The target is an ASCH domain-containing protein from Bacillaceae.

Target sequence: MIHFMGLNENPFQLIRQGDKLYEIRLNDTKRKRLRKGDQIEFTCLPDKRETLLVDILDLRTFVSFDQLFKTIPKEDLAKENCSHEELLNSTYQIYTKEQENKWGALAIQISLSSRFFPLRTIFSS

Starting minibinder sequence: NPGRPSPERQALYQRRVDELNDLREDIMMIIVYYAGPEAAQALRPIIDAAIEEAVRRAARRYLN

Predicted complex (target, then binder):
């Protein structure tokens, strides 16, 4: 199954380069449908002209982003130069504490898929 | 059950909610990247209120 998500340019390029091994999201209803072995098509924001296809290698859930950042190595997030507090602050620019309390946090272990583009990509742009 | 929406309508509602949550994520990611953390902090409650209203409209459309 292929899932679709947006990414800003910096994390998009880090995944393309193989430097970012985990993506972090709120574990909302859509993310609870992700399964190991599924694929994600990331779309580069804001213009959505570029995509990457990744395989889901693993899924790890946490009660909070605080616990997630204490567990997942910063190197695997491509964030080894960020403090724990900086990671939390940047995450809370996107998600609220209320959302975190309701849903929890998700770490998605990924790797680049085959470069083959499905026909739907050719016709849907 | 006259007081309960069909499974099909509940699925349509949930698909709309998922679309709105994806939109919220994309908008907040864009604001942080292009306008920075102060703009994101100021705009987040405004964006959240707009998304909440759209979710309420989806509930009225599909669940009532």
């Amino acid at each position: 199954m292929i899932h679709f998500m947006g990414l800003n340019e910096n994390p998009f390029q880090l995944i393309r380069q193989g430097d970012k091994l985990y993506e972090i999201r709120l574990n909302d209803t859509k993310r609870k449908r992700l399964r190991k072995g599924d694929q994600i098509e990331f779309t580069c924001l804001p213009d959505k002209r570029e995509t990457l296809l990744v395989d889901i290698l693993d899924l790890r859930t946490f009660v909070s982003f605080d616990q997630l950042f204490k567990t997942i190595p910063k190197e695997d997030l491509a964030k080894e130069n960020c403090s724990h507090e900086e990671l939390l602050n940047s995450t809370y620019q996107i998600y609220t504490k209320e959302q975190e309390n309701k849903w929890g946090a998700l770490a998605i272990q990924i790797s680049l898929s085959s470069r083959f583009f499905p026909l739907r990509t050719i016709f849907s742009s | 059950n006259p007081g309960r929406p069909s499974p099909e309508r509940q699925a349509l509602y949930q698909r709309r909610v998922d679309e709105l949550n994806d939109l919220r994520e994309d908008i907040m990611m864009i604001i942080v990247y292009y306008a920075g953390p102060e703009a994101a902090q100021a705009l987040r409650p405004i964006i959240d209120a707009a998304i909440e209203e759209a979710v309420r409209r989806a509930a009225r459309r599909y669940l009532n």

All structures, and all verdicts on whether binding rises, falls or holds, are computed rather than measured.

## Round 1

Problem: Might the E25F variant be expected to bind the target more poorly than the starting design?

Solution: No; it is predicted to bind better, and it becomes the parent sequence. In the binder's first helix, Glu25 forms salt bridges with target Arg25 and Arg31 and a hydrogen bond to Tyr95. Phe25 gives these up and packs against target Arg25, Ile94 and Tyr95, while nearby contacts rearrange. The site probably suits an aromatic ring better than a carboxylate, which is costly to strip of water.

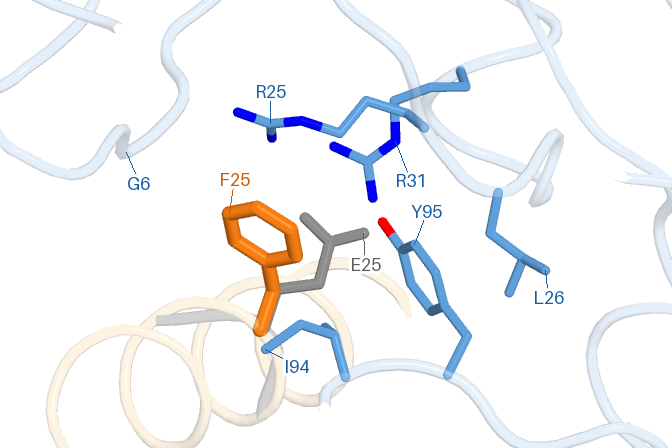
E25F, with the old side chain gray, the new one orange and target residues, including Arg25, Ile94 and Tyr95, blue. Only one of the repeated predictions is pictured each time, with dashes for its possible hydrogen bonds; the text follows the consensus of the predictions, so the two can differ.

## Round 2

Problem: Is the interaction with the target likely to be reinforced by P37L?

Solution: No, it is predicted to be badly undermined, and the parent sequence stays. Pro37, in the binder's second helix, rests against target Gln93. Leucine also reaches target Ser90, but binder Arg44 loses a hydrogen bond to the backbone of target Tyr95. Proline's rigidity may help position this helix.

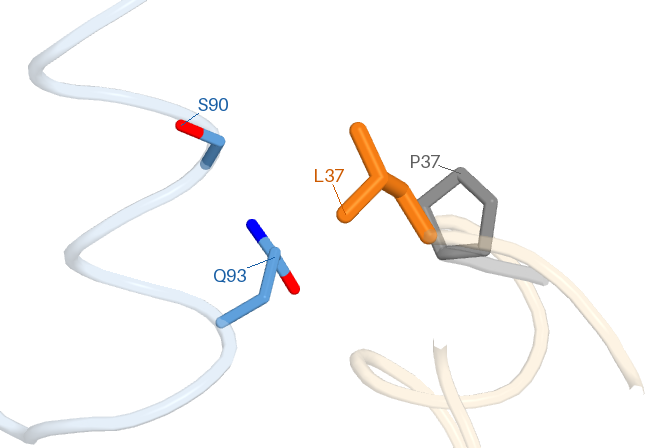
P37L beside target Ser90 and Gln93.

## Round 3

Problem: Could Q41H boost the binder's affinity for the target?

Solution: No, predicted binding stays about level, and the replacement is not kept. Neither glutamine nor histidine makes a lasting target contact from this second-helix position, which may be why the exchange matters little.

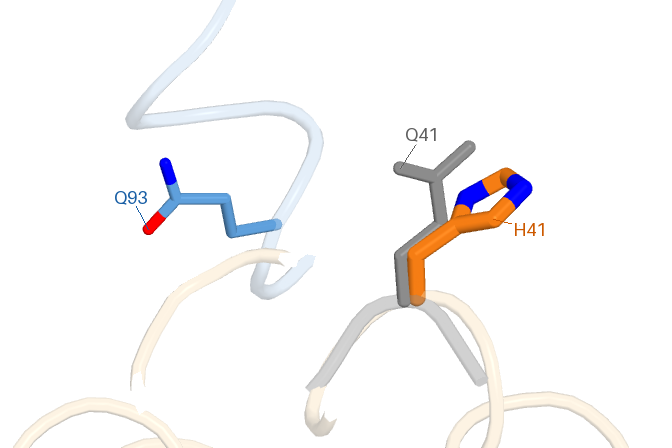
Q41H with target Gln93.

## Round 4

Problem: Tag the M29I+R61E variant as better, worse or a tie against the parent sequence.

Solution: Better, by prediction, and both replacements are carried forward. In the binder's first helix, Ile29 retains methionine's contacts with target Asn8 and Ile94, including a backbone hydrogen bond to Asn8, and adds Leu7 and Leu45. Binder Val32 also gains contact with target Ile94. Position 61, in the second helix, has no steady contact before or after. A good fit of the branched isoleucine among nonpolar residues is the likelier cause, although neither replacement is tested alone.

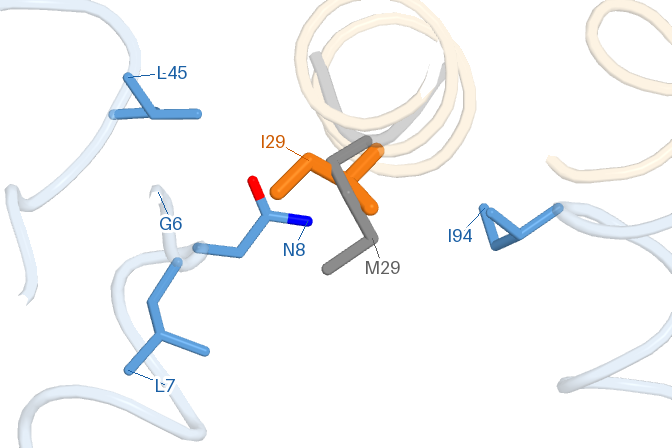
M29I among target Leu7, Asn8, Leu45 and Ile94.

## Round 5

Problem: Rate Q14S+R24Q for its effect on binding.

Solution: Very harmful, the prediction says, so the pair is dropped. In the first helix, binder Gln14 hydrogen-bonds to target Thr29, and binder Arg24 to target Gln99 and the Ile94 backbone. The shorter Ser14 and Gln24 only graze the target, and binder Asp18 loses its own bond to Thr29. Reduced reach at either position could be responsible.

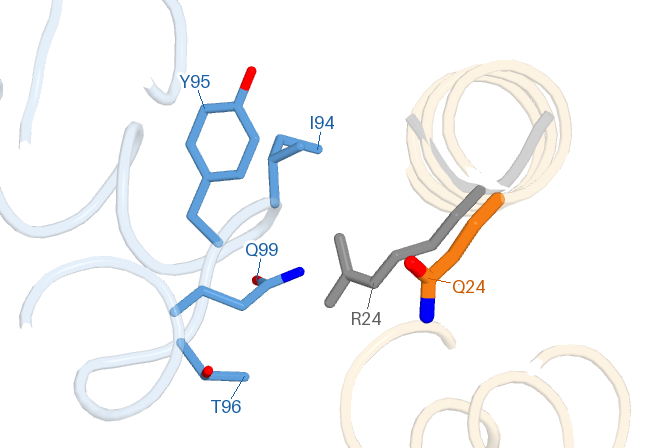
R24Q near target Ile94 and Gln99.

## Round 6

Problem: Might the D18E+Y34F+D48N variant be expected to bind more poorly?

Solution: Yes, poorer binding is expected, and the parent sequence stands. Binder Glu18 keeps aspartate's contacts with target Thr29, Lys30 and Arg33. Binder Phe34 lies against target Pro46 as tyrosine does, and binder Asn48, like aspartate, just brushes target Thr96. The contacts do not explain the decline.

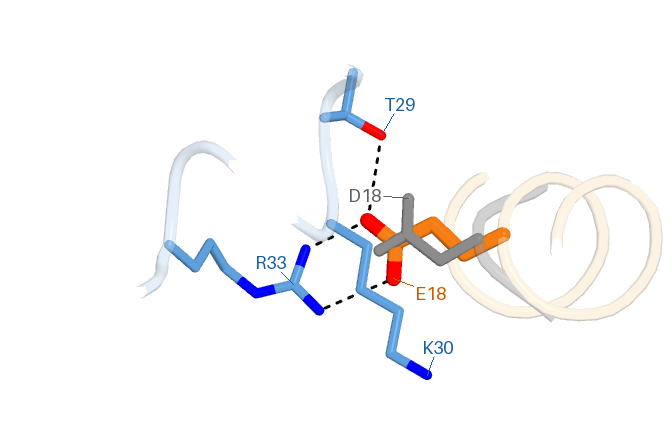
D18E facing target Thr29, Lys30 and Arg33.

## Round 7

Problem: Is D18S+I30D+Q41R likely to reinforce the interaction?

Solution: No, the prediction has it severely undermined, and the set is rejected. The variant cannot be placed reliably on the target, so its contacts are unknown. In the parent sequence, Asp18 pairs with target Arg33, Ile30 covers target Leu45 and Pro46, and Gln41 skims target Gln93. Removing a salt bridge and putting a charge against a nonpolar patch are both plausible causes.

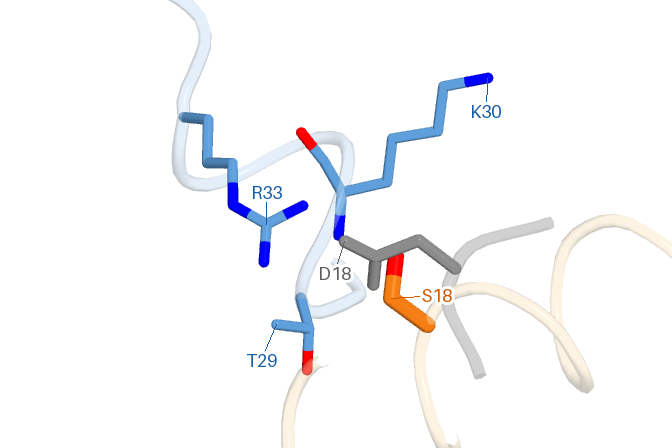
D18S with target Thr29, Lys30 and Arg33.

## Round 8

Problem: Could R24G+R44A boost binding to the target?

Solution: No, predicted binding falls sharply, and both arginines stay. In the parent sequence, Arg24 hydrogen-bonds to target Gln99 and the Ile94 backbone, while Arg44 reaches from the second helix to the backbone of target Tyr92 and Tyr95. Glycine and alanine have no side chains capable of this, and glycine may also loosen the first helix. No dependable bound arrangement emerges to check either idea.

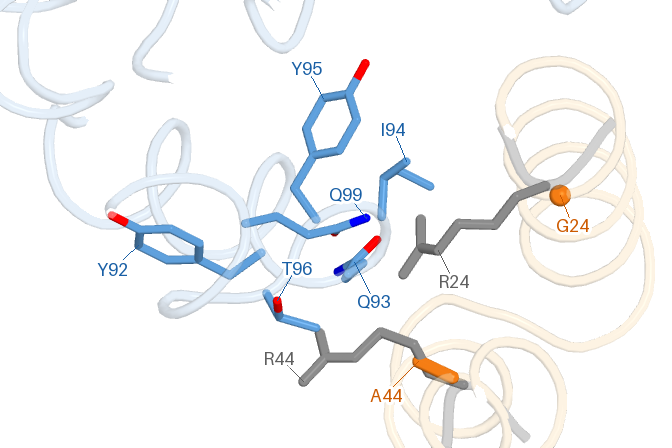
R24G+R44A laid onto the parent sequence's pose, with target Tyr92, Ile94, Tyr95 and Gln99.

## Round 9

Problem: Which tag fits the D26E variant: better, worse or tie?

Solution: A predicted tie, so Asp26 remains in the binder's first helix. Both acids lean on target Leu45, although binder Ile30 loses its contact with that leucine in the variant. The position seems to have room for an extra methylene group without profiting from it.

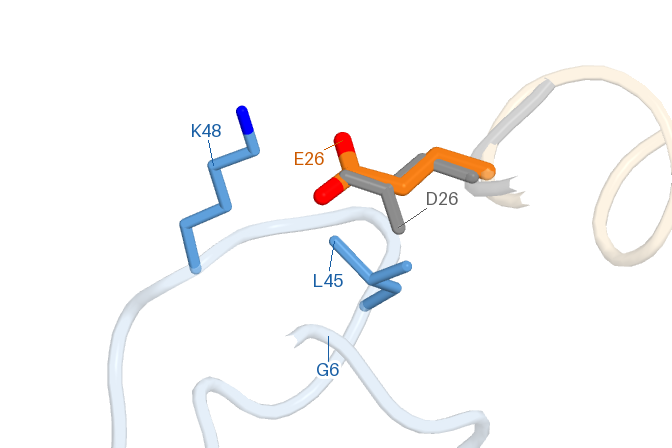
D26E near target Leu45 and Lys48.

## Round 10

Problem: Rate R44Q as a modification to the binder.

Solution: Neutral, by prediction, and it is not adopted. Binder Gln44 still lies against target Thr96 and hydrogen-bonds to the target backbone, at Tyr92 and Gln93 instead of Tyr92 and Tyr95. Binder Ile29 and Ile30 each give up a contact at little apparent cost. This suggests that hydrogen bonding matters more than positive charge at position 44.

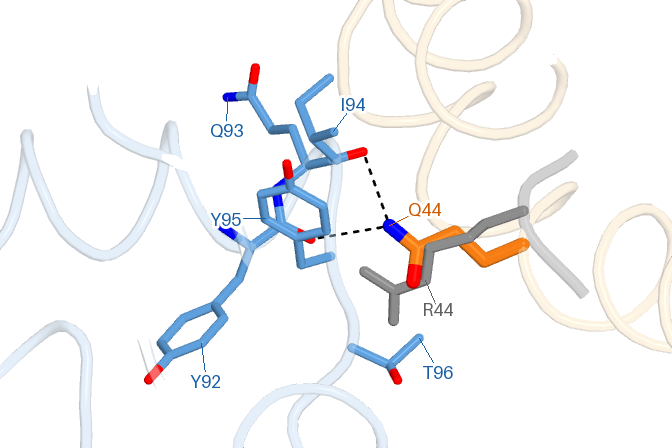
R44Q alongside target Tyr92, Gln93, Tyr95 and Thr96.

## Round 11

Problem: Might the I30H variant be expected to bind the target more poorly?

Solution: Yes, much poorer binding is expected, and Ile30 is retained. From the binder's first helix, isoleucine spans target Leu45 and Pro46, whereas histidine meets only Pro46. Binder Ile29 also loses target Leu7, and binder Gln14 and Asp18 lose their hydrogen bonds to target Thr29. A flat, polar ring probably fits this nonpolar patch badly enough to disturb contacts along the helix.

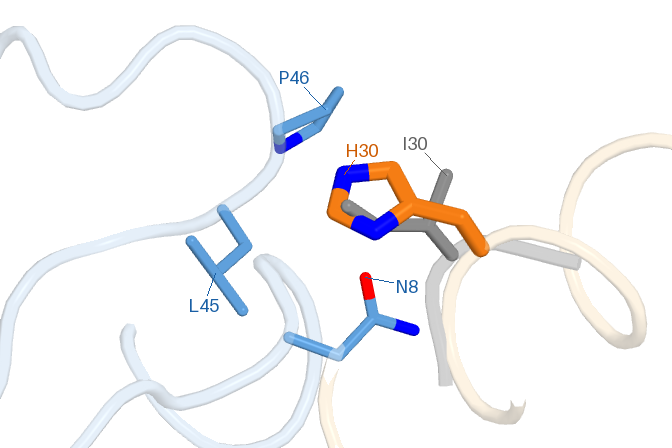
I30H with target Asn8, Leu45 and Pro46.

## Round 12

Problem: Is the interaction likely to be reinforced by R24K+D26E?

Solution: No, it is computed to be greatly weakened, and the parent sequence is unchanged. Binder Glu26 gains a salt bridge with target Lys48, but binder Lys24 holds no steady contact, and the hydrogen bonds to target Thr29 disappear. Since D26E alone ties in round 9, suspicion falls on R24K. Lysine preserves the charge but lacks the guanidinium group that apparently lets arginine bond to target Ile94 and Gln99.

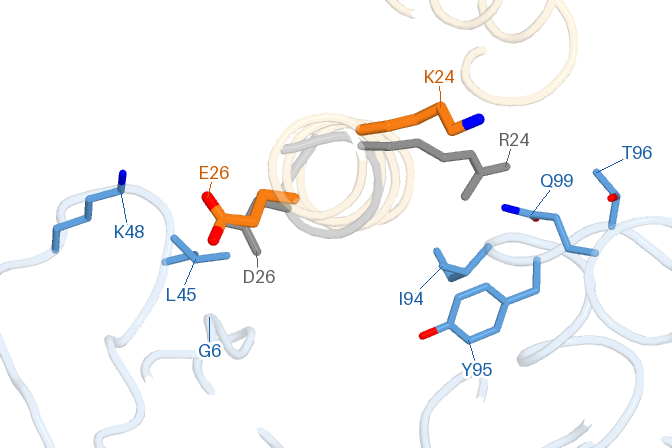
R24K+D26E with target Leu45, Lys48, Ile94 and Gln99.

## Round 13

Problem: Could R24W+I30V raise the binder's affinity?

Solution: No, a large drop is predicted, and neither replacement is kept. The modelled complex is too uncertain to supply contacts. Bulky tryptophan is unlikely to reproduce binder Arg24's hydrogen bonds, and valine offers target Leu45 and Pro46 less surface than binder Ile30 does. Their shares of the loss cannot be separated.

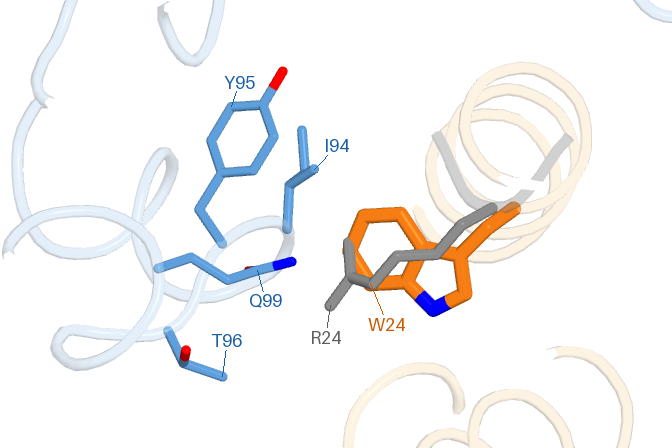
R24W near target Ile94, Tyr95 and Gln99.

## Round 14

Problem: Tag Q14N+I29L+P37Q with one of: better, worse, tie.

Solution: Worse, by a wide predicted margin, so the set is discarded. The shorter binder Asn14 loses target Thr29. Binder Leu29 keeps target Leu7, Asn8 and Leu45 but not Ile94, while binder Gln37 still meets target Gln93. Binder Asp18, Ile30 and Val32 shed contacts too. Shorter reach, altered branching and the loss of proline's rigidity could each contribute.

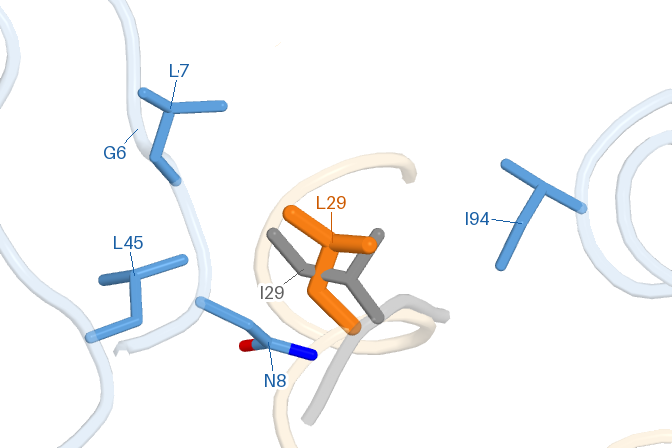
I29L among target Leu7, Asn8, Leu45 and Ile94.

## Round 15

Problem: Rate V32A+A40T+V55K for its effect on binding.

Solution: Beneficial, the prediction says, and this variant becomes the parent sequence. In the binder's second helix, Thr40 settles against target Gln93, which alanine scarcely reaches. In the first, Ala32 gives up most of valine's contact with target Ile94. Binder position 55 has no lasting target contact either way. Trading bulk between the helices may improve the fit, and lysine may suit an exposed site, but no single replacement can be credited.

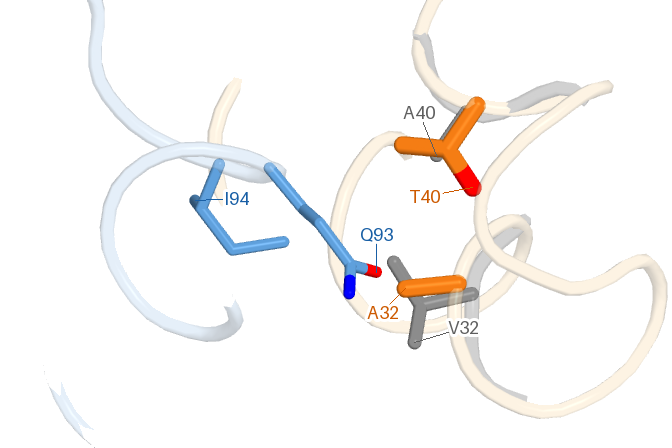
V32A+A40T beside target Gln93 and Ile94.

## Round 16

Problem: Might the F25E variant be expected to bind more poorly than this parent sequence?

Solution: Yes, far poorer binding is expected, and Phe25 stays. Binder Glu25 recovers its salt bridges with target Arg25 and Arg31, but it loses the packing against Ile94 and sits near the like-charged target Asp28. Binder Gln14 also lets go of target Thr29. As in round 1, the salt bridges seem not to make up for the ring's packing, and repulsion may add to the cost.

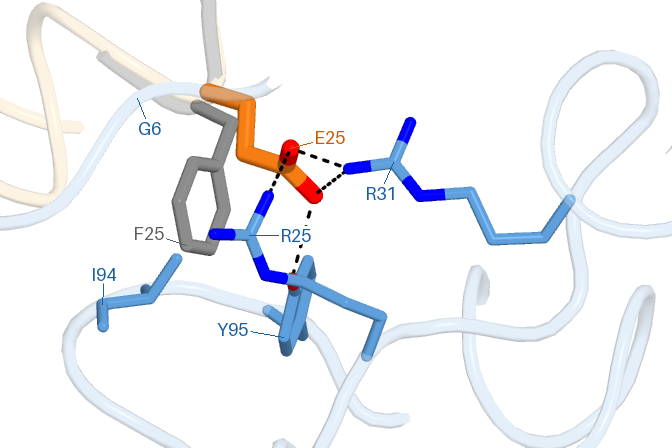
F25E with target Arg25, Arg31, Ile94 and Tyr95.

## Round 17

Problem: Is N21S+I29F likely to reinforce the interaction with the target?

Solution: No, it is predicted to be heavily undermined, and the pair is set aside. Binder position 21 makes only glancing contact as either residue. Binder Phe29 keeps target Leu7 and Asn8 and picks up Pro11, but abandons Leu45 and Ile94. The ring may be too large for the space isoleucine fills, though a contribution from N21S cannot be excluded.

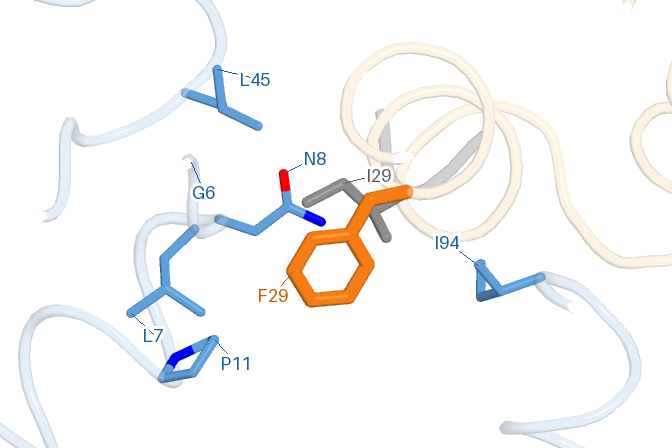
I29F with target Leu7, Asn8, Pro11, Leu45 and Ile94.

## Round 18

Problem: Could A32S boost binding to the target?

Solution: No, binding is expected to stay about level, and the parent sequence keeps Ala32. Alanine lightly brushes target Gln93 and Ile94, and serine only Ile94. With so little contact, a small hydroxyl group appears to make little difference.

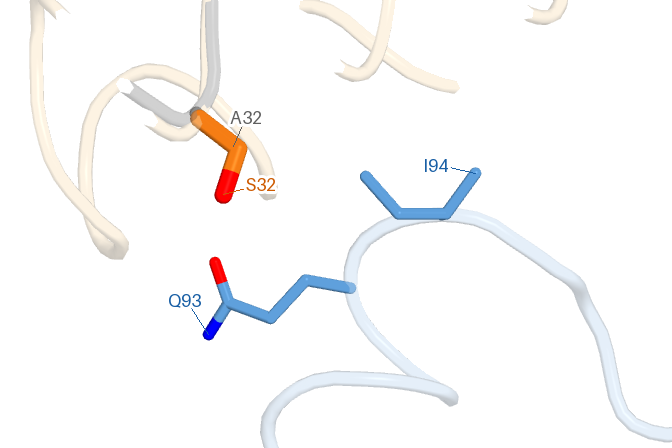
A32S near target Gln93 and Ile94.

## Round 19

Problem: Tag the F25A variant as better, worse or a tie.

Solution: Far worse in the prediction, so the replacement is rejected. Binder Phe25 packs against target Arg25, Ile94 and Tyr95, while the alanine variant finds no trustworthy placement. A methyl group presumably leaves this site unfilled. Together with the glutamate results, this suggests that the ring itself contributes, beyond simply removing a charge.

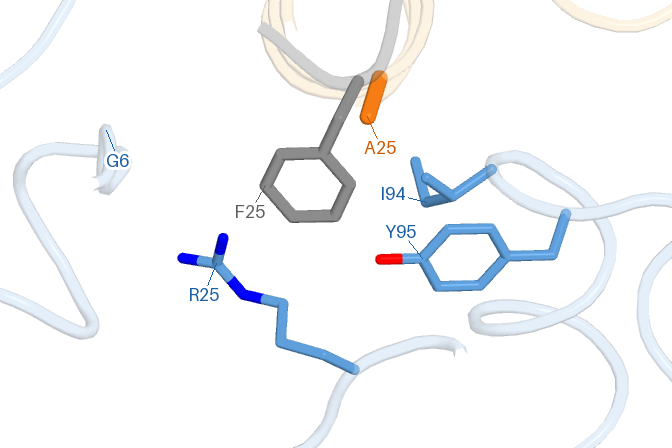
F25A with target Arg25, Ile94 and Tyr95.

## The resulting design

The best design carries E25F+M29I+V32A+A40T+V55K+R61E, from rounds 1, 4 and 15. It is predicted to bind far better than the starting design, with a confidently modelled interface.

Final sequence: NPGRPSPERQALYQRRVDELNDLRFDIMIIIAYYAGPEATQALRPIIDAAIEEAKRRAAREYLN

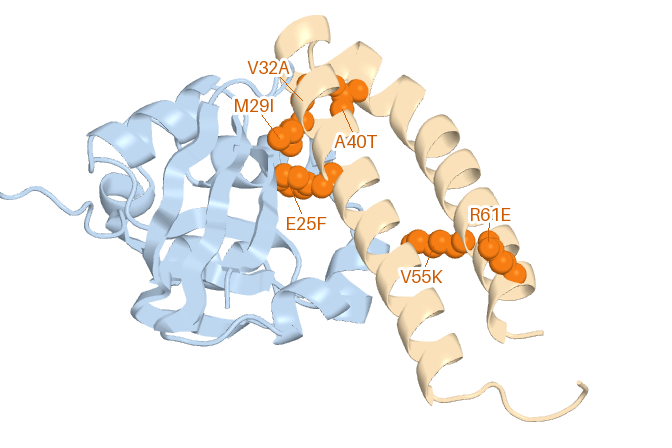
The whole final complex, with the target pale blue, the binder pale orange and side chains that differ from the start as orange spheres.

## What this target wants

The predictions favor a nonpolar center on the binder's first helix: an aromatic Phe25 against target Arg25, Ile94 and Tyr95, a branched Ile29 spanning target Leu7, Leu45 and Ile94, and Ile30 over target Leu45 and Pro46.

Around it, they favor polar side chains with enough reach. Binder Arg24 bonds to the backbone of target Ile94, and binder Gln14 and Asp18 hold target Thr29. Every variant that changes these three fares worse, though always with other replacements present. Binder Asp18 and the untested Asp22 complement the target's basic Lys30, Arg31 and Arg33. On the second helix, the favored design sets Pro37 and Thr40 against target Gln93, while position 44 accepts either arginine or glutamine as a hydrogen-bond donor. Binder positions 26, 32 and 41 tolerate modest changes.

The predictions argue against glutamate or alanine at binder position 25, polar residues at 30 and leucine at 37. Less directly, they discourage leucine or phenylalanine at 29 and treating lysine as a stand-in for Arg24.